Designing a minibinder for Mediator subunit 21

A phenylalanine sits among leucines and isoleucines on a largely helical surface of the target, Mediator of RNA polymerase II transcription subunit 21 from Hanseniaspora. A 94-residue minibinder lays two helices along this surface. Every structure and every change in binding described here is predicted, not measured.

Target sequence: MSMENTVNGTETGIDANSNANSTTEPPIVDNKKEIDRLTQLQILIDQLLEQFLLSLTYINNKHKLNGTEPKEEFDDKQFNQNLEELSNDLIIKCRQILKLIDLLPDAIDEKEEENQITRIKDLSKELEDIEVLKKEKLIEKDELMKKLGSLIKEFISL

Starting binder: EEEEEEEEEGGRAKEPFKYFLEVMFKILDLLSKLYELIDRRAEKVEEAVDDDDDDDDDDDELLEFMYRRLKRRLKFIIYIMMIAIFEMRPFLKQ

Predicted complex (target, then binder):
Amino acid sequence: MSMENTVNGTETGIDANSNANSTTEPPIVDNKKEIDRLTQLQILIDQLLEQFLLSLTYINNKHKLNGTEPKEEFDDKQFNQNLEELSNDLIIKCRQILKLIDLLPDAIDEKEEENQITRIKDLSKELEDIEVLKKEKLIEKDELMKKLGSLIKEFISL
Amino acid sequence: EEEEEEEEEGGRAKEPFKYFLEVMFKILDLLSKLYELIDRRAEKVEEAVDDDDDDDDDDDELLEFMYRRLKRRLKFIIYIMMIAIFEMRPFLKQ
């Protein structure tokens, strides 16, 4: 991430030339800014791979779904929470990648690029929607459990 | 009171493992689309470098290098993720 700071400094010094093109119908790309953004993108993709491999390592160490019993006493609640957190971390990294793709120049075939970027954004939104739906269901369940607990406590106290 | 209510606390994409796998498939699709985008940009940048022998602009050559490196890295990562998903198939059946 330290390279983004360098890009910001360069962008400040060059913005009048690159971003302020008065005929800016095609986006004009400063090669130095593009190189910096590609470097950041490569770093994010490597981090995504690292997080993915860590997730697989965690699953393999804590839960052997291949019919083998876990090495440690298996705590379903903790495993589920950790797996959800790992999944959310992957989604966050994907959002960072998508944000950086939006900063890439339109020096590519604009029609084809726009279609691919749109598909990428749709997939990111779908991932976010799945997480939101899961959270809403969990909250609903917690509220119902609280209602039942309160009614039982009221009944016993009489 | 009923154990079915308690089981729903555990994260209700039916199984957290299915949720994780679904995220992995969507990430794989994302990376595949990104690879196609980068591949086309790499090709166009390569053509621009070849057309302009007198351009002395080292940034164009570096840009071509960066696109090719990113393309190879993406292909490697996609390959690794596909292998990992294949190895997880027995877990999916359980």
């Amino acid at each position: 991430m330290s390279m983004e700071n360098t890009v910001n400094g360069t962008e400040t010094g060059i913005d009048a030339n690159s971003n302020a093109n008065s005929t800016t119908e095609p986006p004009i790309v400063d090669n130095k800014k593009e190189i910096d953004r590609l470097t950041q993108l490569q770093i994010l993709i490597d981090q995504l791979l690292e997080q993915f491999l860590l997730s697989l390592t965690y699953i393999n160490n804590k839960h052997k779904l291949n019919g083998t019993e876990p090495k440690e006493e298996f705590d379903d609640k903790q495993f589920n929470q950790n797996l959800e957190e790992l999944s959310n971390d992957l989604i966050i990294k994907c959002r960072q990648i998508l944000k950086l793709i939006d900063l890439l120049p339109d020096a590519i075939d604009e029609k084809e690029e726009e279609n691919q970027i749109t598909r990428i954004k749709d997939l990111s939104k779908e991932l976010e929607d799945i997480e939101v739906l899961k959270k809403e269901k969990l909250i609903e369940k917690d509220e119902l459990m609280k209602k039942l607990g309160s009614l039982i406590k009221e009944f016993i106290s009489l | 009171e009923e154990e079915e209510e308690e089981e729903e606390e555990g994260g209700r994409a039916k199984e957290p493992f299915k949720y994780f796998l679904e995220v992995m498939f969507k990430i794989l699709d994302l990376l595949s689309k990104l690879y196609e985008l980068i591949d086309r940009r790499a090709e166009k940048v390569e053509e621009a470098v070849d057309d302009d022998d007198d351009d002395d602009d080292d940034d164009d050559e570096l840009l071509e290098f960066m696109y090719r490196r990113l393309k190879r890295r993406l292909k490697f990562i996609i390959y690794i993720m596909m292998i990992a998903i294949f190895e997880m198939r027995p877990f999916l059946k359980q």

That phenylalanine is target F52. Residues belong to the binder unless marked as the target's. Each trial mutates the reference, meaning the best design so far.

Problem: Could A13V with I83D weaken the interaction with the target?

Solution: Unlikely; it is predicted to strengthen it. In a loop, A13 has no steady partner, whereas the larger V13 rests against target E84. Position 83, in the second helix, makes no lasting contact either way. The binder also shifts, so the added packing is only a plausible cause. Both mutations are carried forward.

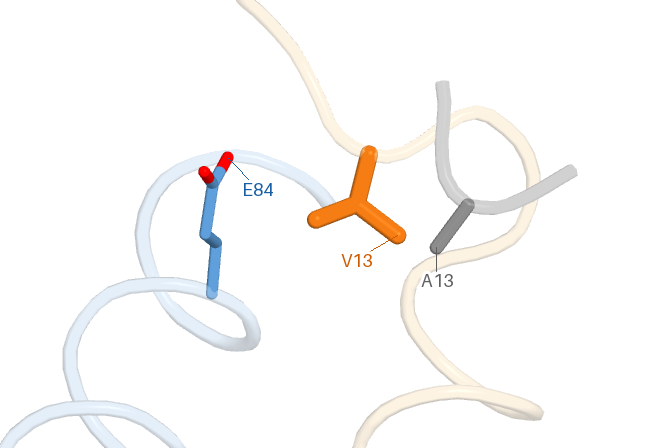
A13V beside target E84, with the old side chain gray, the new one orange and the target residue blue. Throughout, dashed lines are the polar contacts of just the one model drawn; the discussion ignores those that don't recur across predictions.

Problem: Were the binder to carry F17I and L63I, how would it fare?

Solution: Likely worse than the reference. In the first helix, F17 touches target I59 and L83; isoleucine keeps the latter but trades target I59 for F79. In the second helix, I63 retains its neighbors and adds target N31. Losing the ring's reach may outweigh that addition.

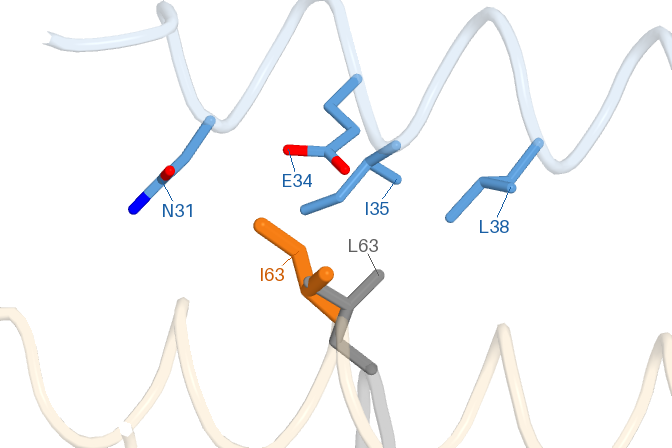
L63I among target N31, E34, I35 and L38.

Problem: Does the variant with P16V, L31V, M81Y and L92I lose affinity?

Solution: Yes, a large loss is predicted. V16 meets target N80 and L83 as proline does, and position 81 stays on target F52. The shorter V31 gives up a faint touch on target I45, and position 92 loses a backbone hydrogen bond to target K141. With four mutations and a shifted pose, none can be singled out.

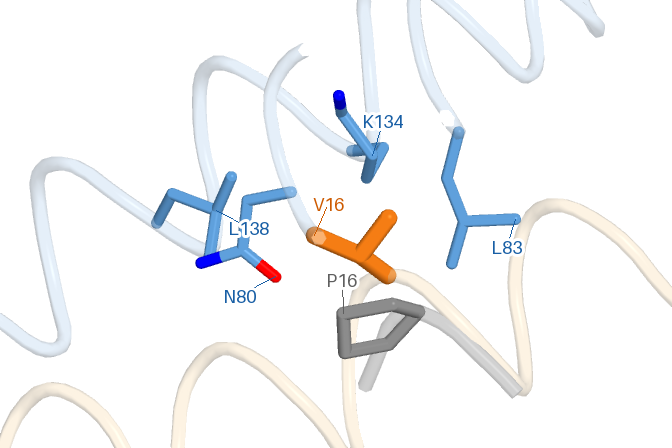
P16V with target N80, L83, K134 and L138.

Problem: Is the set S32K, D60W, Y67H and I77P an upgrade for binding?

Solution: Yes, it is a predicted upgrade. In the second helix, W60 replaces a hydrogen bond to target N31 with packing, H67 preserves tyrosine's hydrogen bond to target E34, and P77 keeps target L49 while leaving target I45. Position 32 has no steady partner. As the pose moves, F20 gains target F52 and F76 gains target L49. Proline can bend a helix, which might assist this fit. All four mutations join the reference.

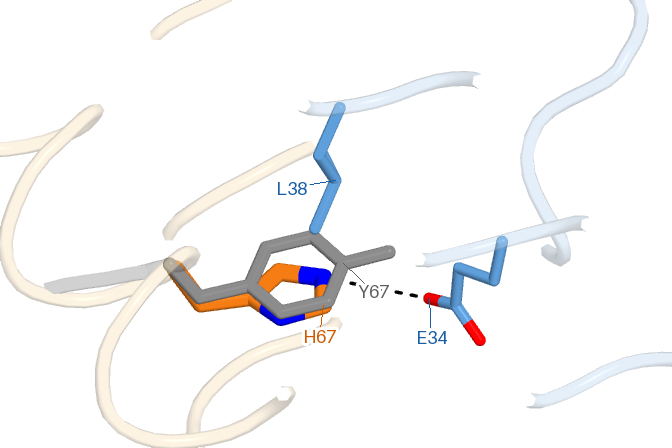
Y67H beside target E34 and L38.

Problem: Suppose I27L and M81I were present. Would this be a poorer binder?

Solution: No, it is expected to be about as good. Position 27 still lies against target L48, L90 and C94, and position 81 against target F52. These hydrophobic patches seem to accept similarly sized nonpolar replacements. The reference stays unchanged.

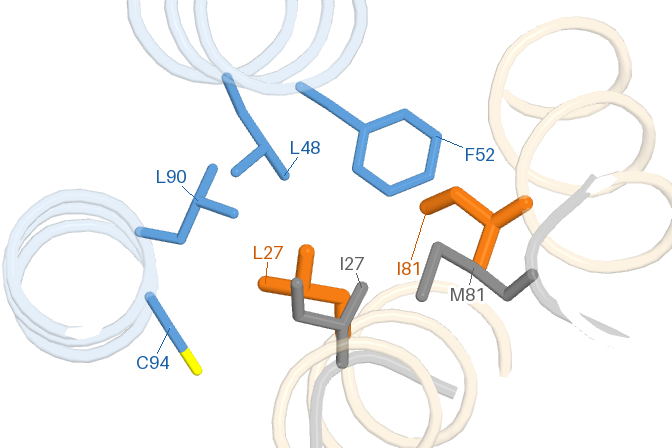
I27L and M81I with target L48, F52, L90 and C94.

Problem: Do M66F and H67Y undermine what the reference does well?

Solution: Yes, they are predicted to undermine it. Flexible M66 spans target I35, L38 and T39, while the stiffer phenylalanine misses the last. Y67 keeps histidine's partners, but the binder shifts, separating L30 from target I97 and L34 from target I45. The bulkier rings may fit less comfortably.

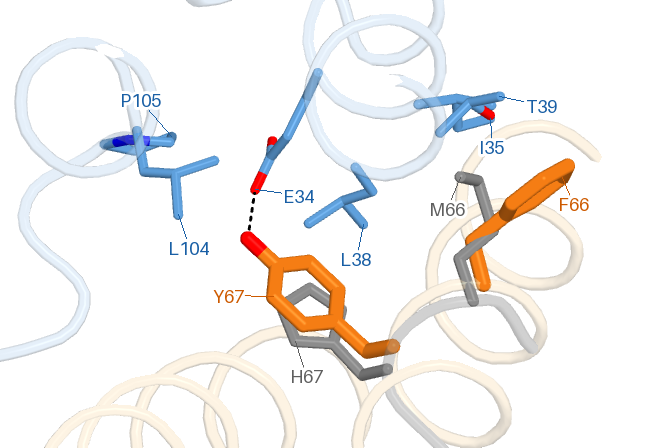
H67Y and M66F near target E34, I35, L38 and T39.

Problem: Could E43K, W60L, Y79T and E87D weaken the interaction?

Solution: Yes, weakening is predicted. L60 only grazes target N31, where tryptophan packs. D87 begins to brush target N60, and positions 43 and 79 have no steady partners. In the altered pose, F17 loses target F79 and F20 loses target F52, so reduced aromatic packing may be the cost.

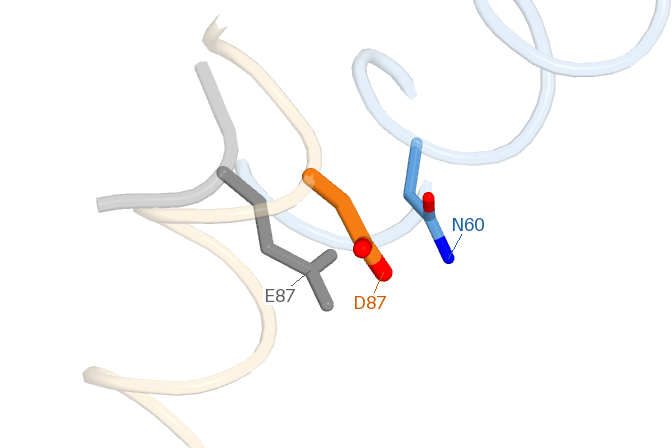
E87D beside target N60.

Problem: Were the binder to carry E7S and H67Y, how would it compare?

Solution: Likely worse than the reference. Loop position 7 has no lasting contact, and either ring at 67 hydrogen-bonds to target E34 and touches target L38. The contacts do not explain the decline. Its recurrence with H67Y suggests that histidine suits this spot better, though that mutation is not isolated.

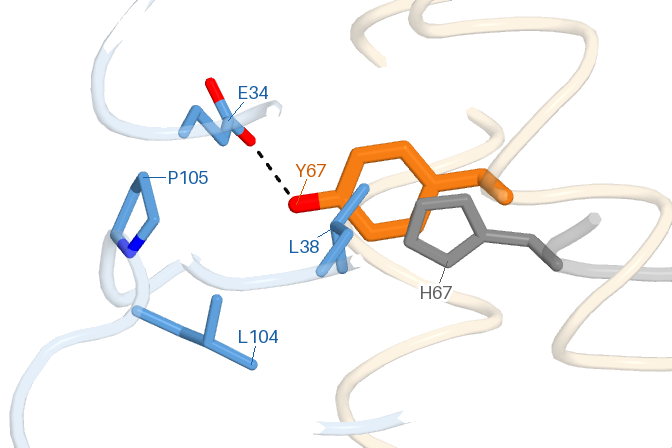
H67Y with target E34, L38, L104 and P105.

Problem: Does the variant with P77L and F91Y lose affinity?

Solution: Yes, its predicted affinity falls. L77 keeps target L49 and adds target L48; Y91, near the binder's end, keeps target L65 and adds target H63. Yet the pose changes, and F20 parts from target F52 and L56. Local gains on the second helix may come at the first helix's expense.

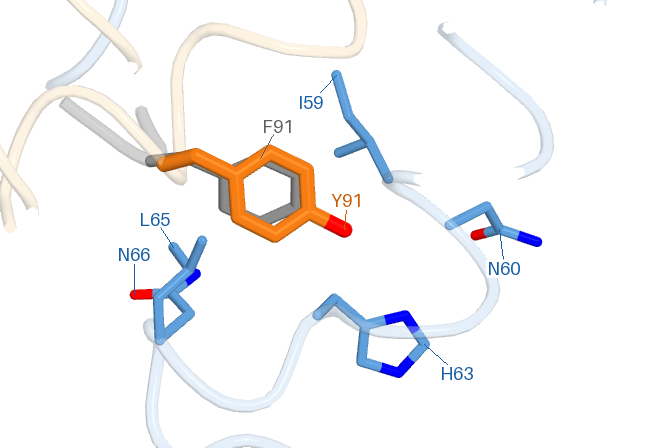
F91Y near target I59, H63 and L65.

Problem: Is E43K with R69T an upgrade over the reference?

Solution: No, it is a large predicted downgrade. Neither original residue holds the target steadily, and afterward only T69 skims target Q42. The binder moves, taking R41 off target P105 and W60 off target N31. Altered charges might disturb the binder's own helices, but direct contacts explain little.

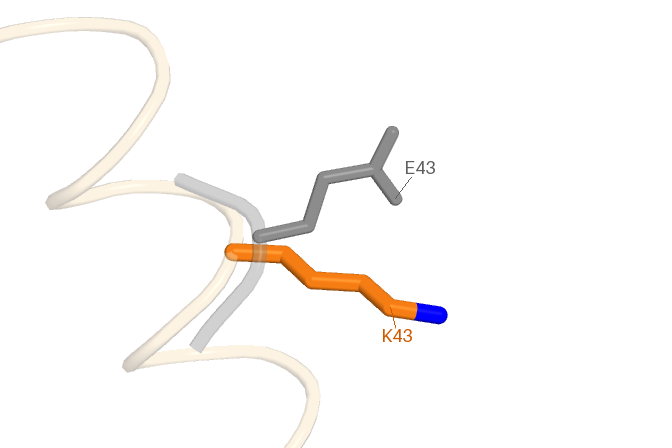
E43K, with no target residue close enough to draw.

Problem: Suppose Y19K and Y79S were present. Would this be a poorer binder?

Solution: Yes, a poorer one is predicted. K19 retains the hydrogen bond to target N88 and adds a salt bridge to target E84, but loses tyrosine's packing against target I91. The charge pair may not repay the missing ring. Position 79 has no steady partner, though it could matter indirectly.

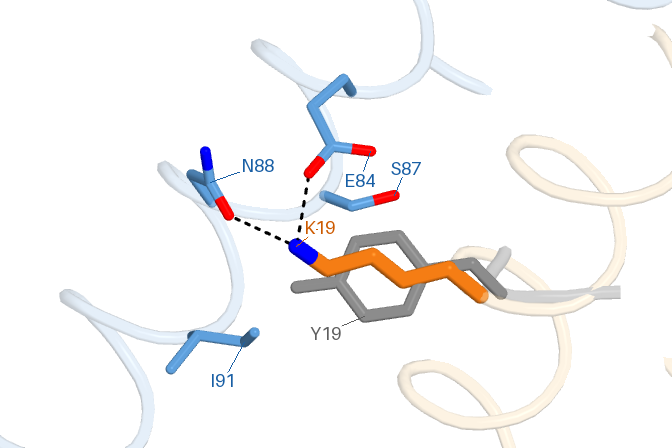
Y19K among target E84, S87, N88 and I91.

Problem: Do P16A and E87D undermine the reference's fit?

Solution: Yes, modelled binding suffers. A16 keeps proline's contacts with target N80 and L83, and position 87 has no steady partner either way. The pose shifts, however, and F17, L30 and F76 each lose a neighbor. Since the valine variant also fares worse, proline's rigidity may help position the first helix.

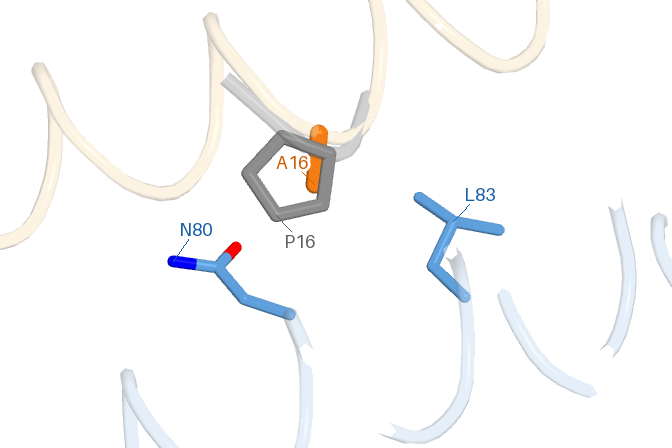
P16A beside target N80 and L83.

Problem: Could D39Q with Y79E weaken the interaction?

Solution: Yes, it is expected to weaken greatly. Position 39 exchanges a glancing contact with target R119 for one with target Q42. Unlike tyrosine, E79 settles against target L98, a nonpolar partner ill suited to a charge. F20 also leaves target F52 and L56, suggesting that the new pose sacrifices central packing.

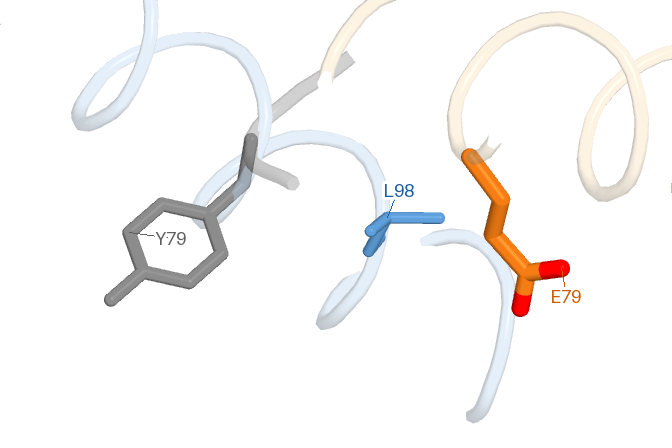
Y79E beside target L98.

Problem: Were the binder to carry F17L, D39Y, D52P and E87D, how would it fare?

Solution: Likely far worse than the reference. Before mutation, F17 lies among target I59, H63, F79 and L83, while the other three positions have little or no contact. The variant cannot be placed reliably on the target, so its contacts, and the cause, remain unknown.

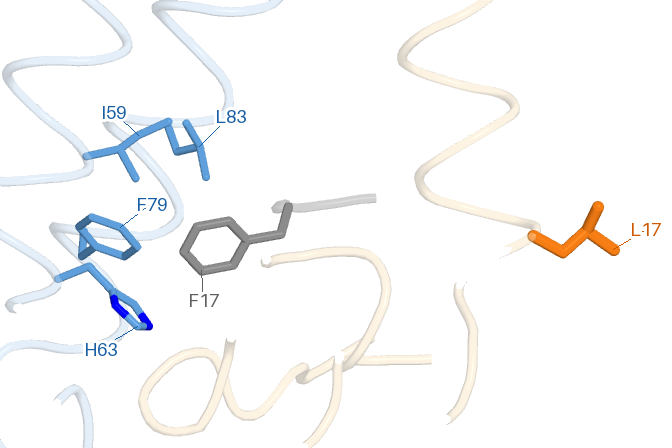
F17L laid onto the reference pose, with target I59, H63, F79 and L83.

Problem: Does the variant with F17Y, M24L, D39N and L62A lose affinity?

Solution: Yes, a loss is predicted. Of phenylalanine's four partners, Y17 keeps only target F79. L24 stays on target F52, N39 still grazes target R119, and the shortened A62 nearly lets go of target I35. Together with the isoleucine and leucine variants, this suggests that position 17 favors a ring without a hydroxyl, although each comes with other mutations.

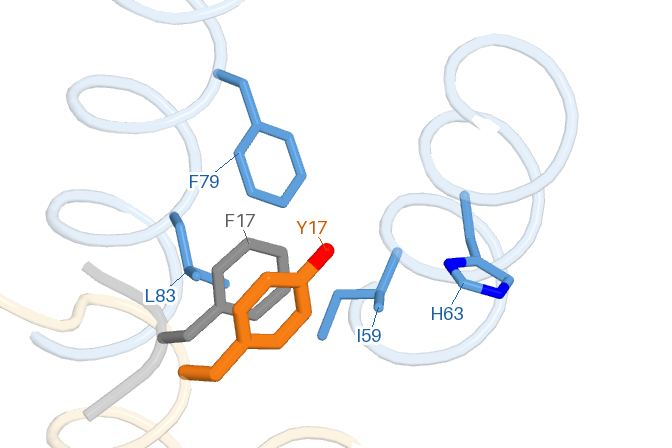
F17Y with target I59, H63, F79 and L83.

Problem: Is V23T with D51N an upgrade for binding?

Solution: No, it is a predicted downgrade. T23 keeps valine's contacts with target L90 and I91 and adds target S87, while position 51 has no steady partner. Threonine resembles valine in shape, so the cost may lie in placing a hydroxyl against nonpolar side chains.

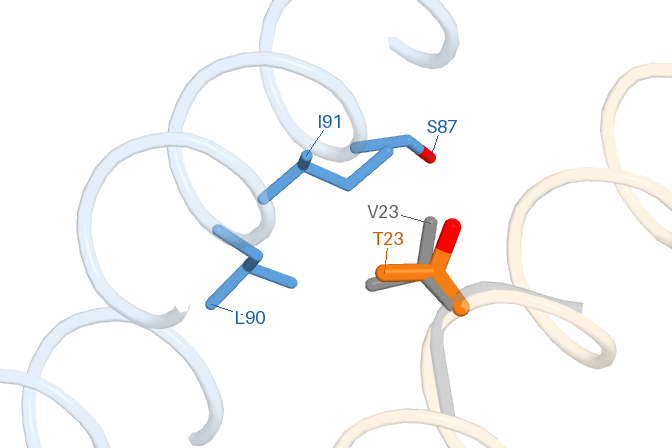
V23T beside target S87, L90 and I91.

The best design overall comes from the fourth trial. It carries A13V, S32K, D60W, Y67H, I77P and I83D, and is predicted to bind far better than the start, with a confidently modelled interface.

Final binder: EEEEEEEEEGGRVKEPFKYFLEVMFKILDLLKKLYELIDRRAEKVEEAVDDDDDDDDDDWELLEFMHRRLKRRLKFPIYIMMDAIFEMRPFLKQ

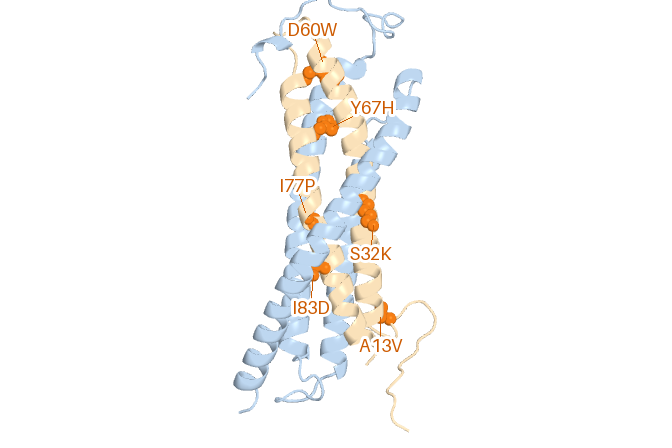
The final complex, with the target pale blue, the binder pale orange and the mutated side chains as orange spheres.

The predictions favor a continuous nonpolar face on the first helix. It runs from a rigid P16 through the rings of F17, Y19 and F20 to the aliphatic V23, I27, L30 and L34. Target F52 is surrounded by F20, M24, I80, M81 and A84, and similar hydrophobic replacements appear acceptable at 27 and 81.

On the second helix, the favored design places W60 against target N31, flexible M66 across target I35, L38 and T39, and P77 on target L49. Polar anchors come from H67, hydrogen-bonded to target E34, and from R41 and R73, which pair with target E34 and D46 respectively.

Because the mutations come in groups, the cautions are inferences: avoid replacing P16, F17 or Y19, adding polarity at 23, or enlarging 66 and 67. Even residues without steady contacts, such as E43, R69 and Y79, deserve care, since the predictions favor keeping both helices seated over adding a single contact.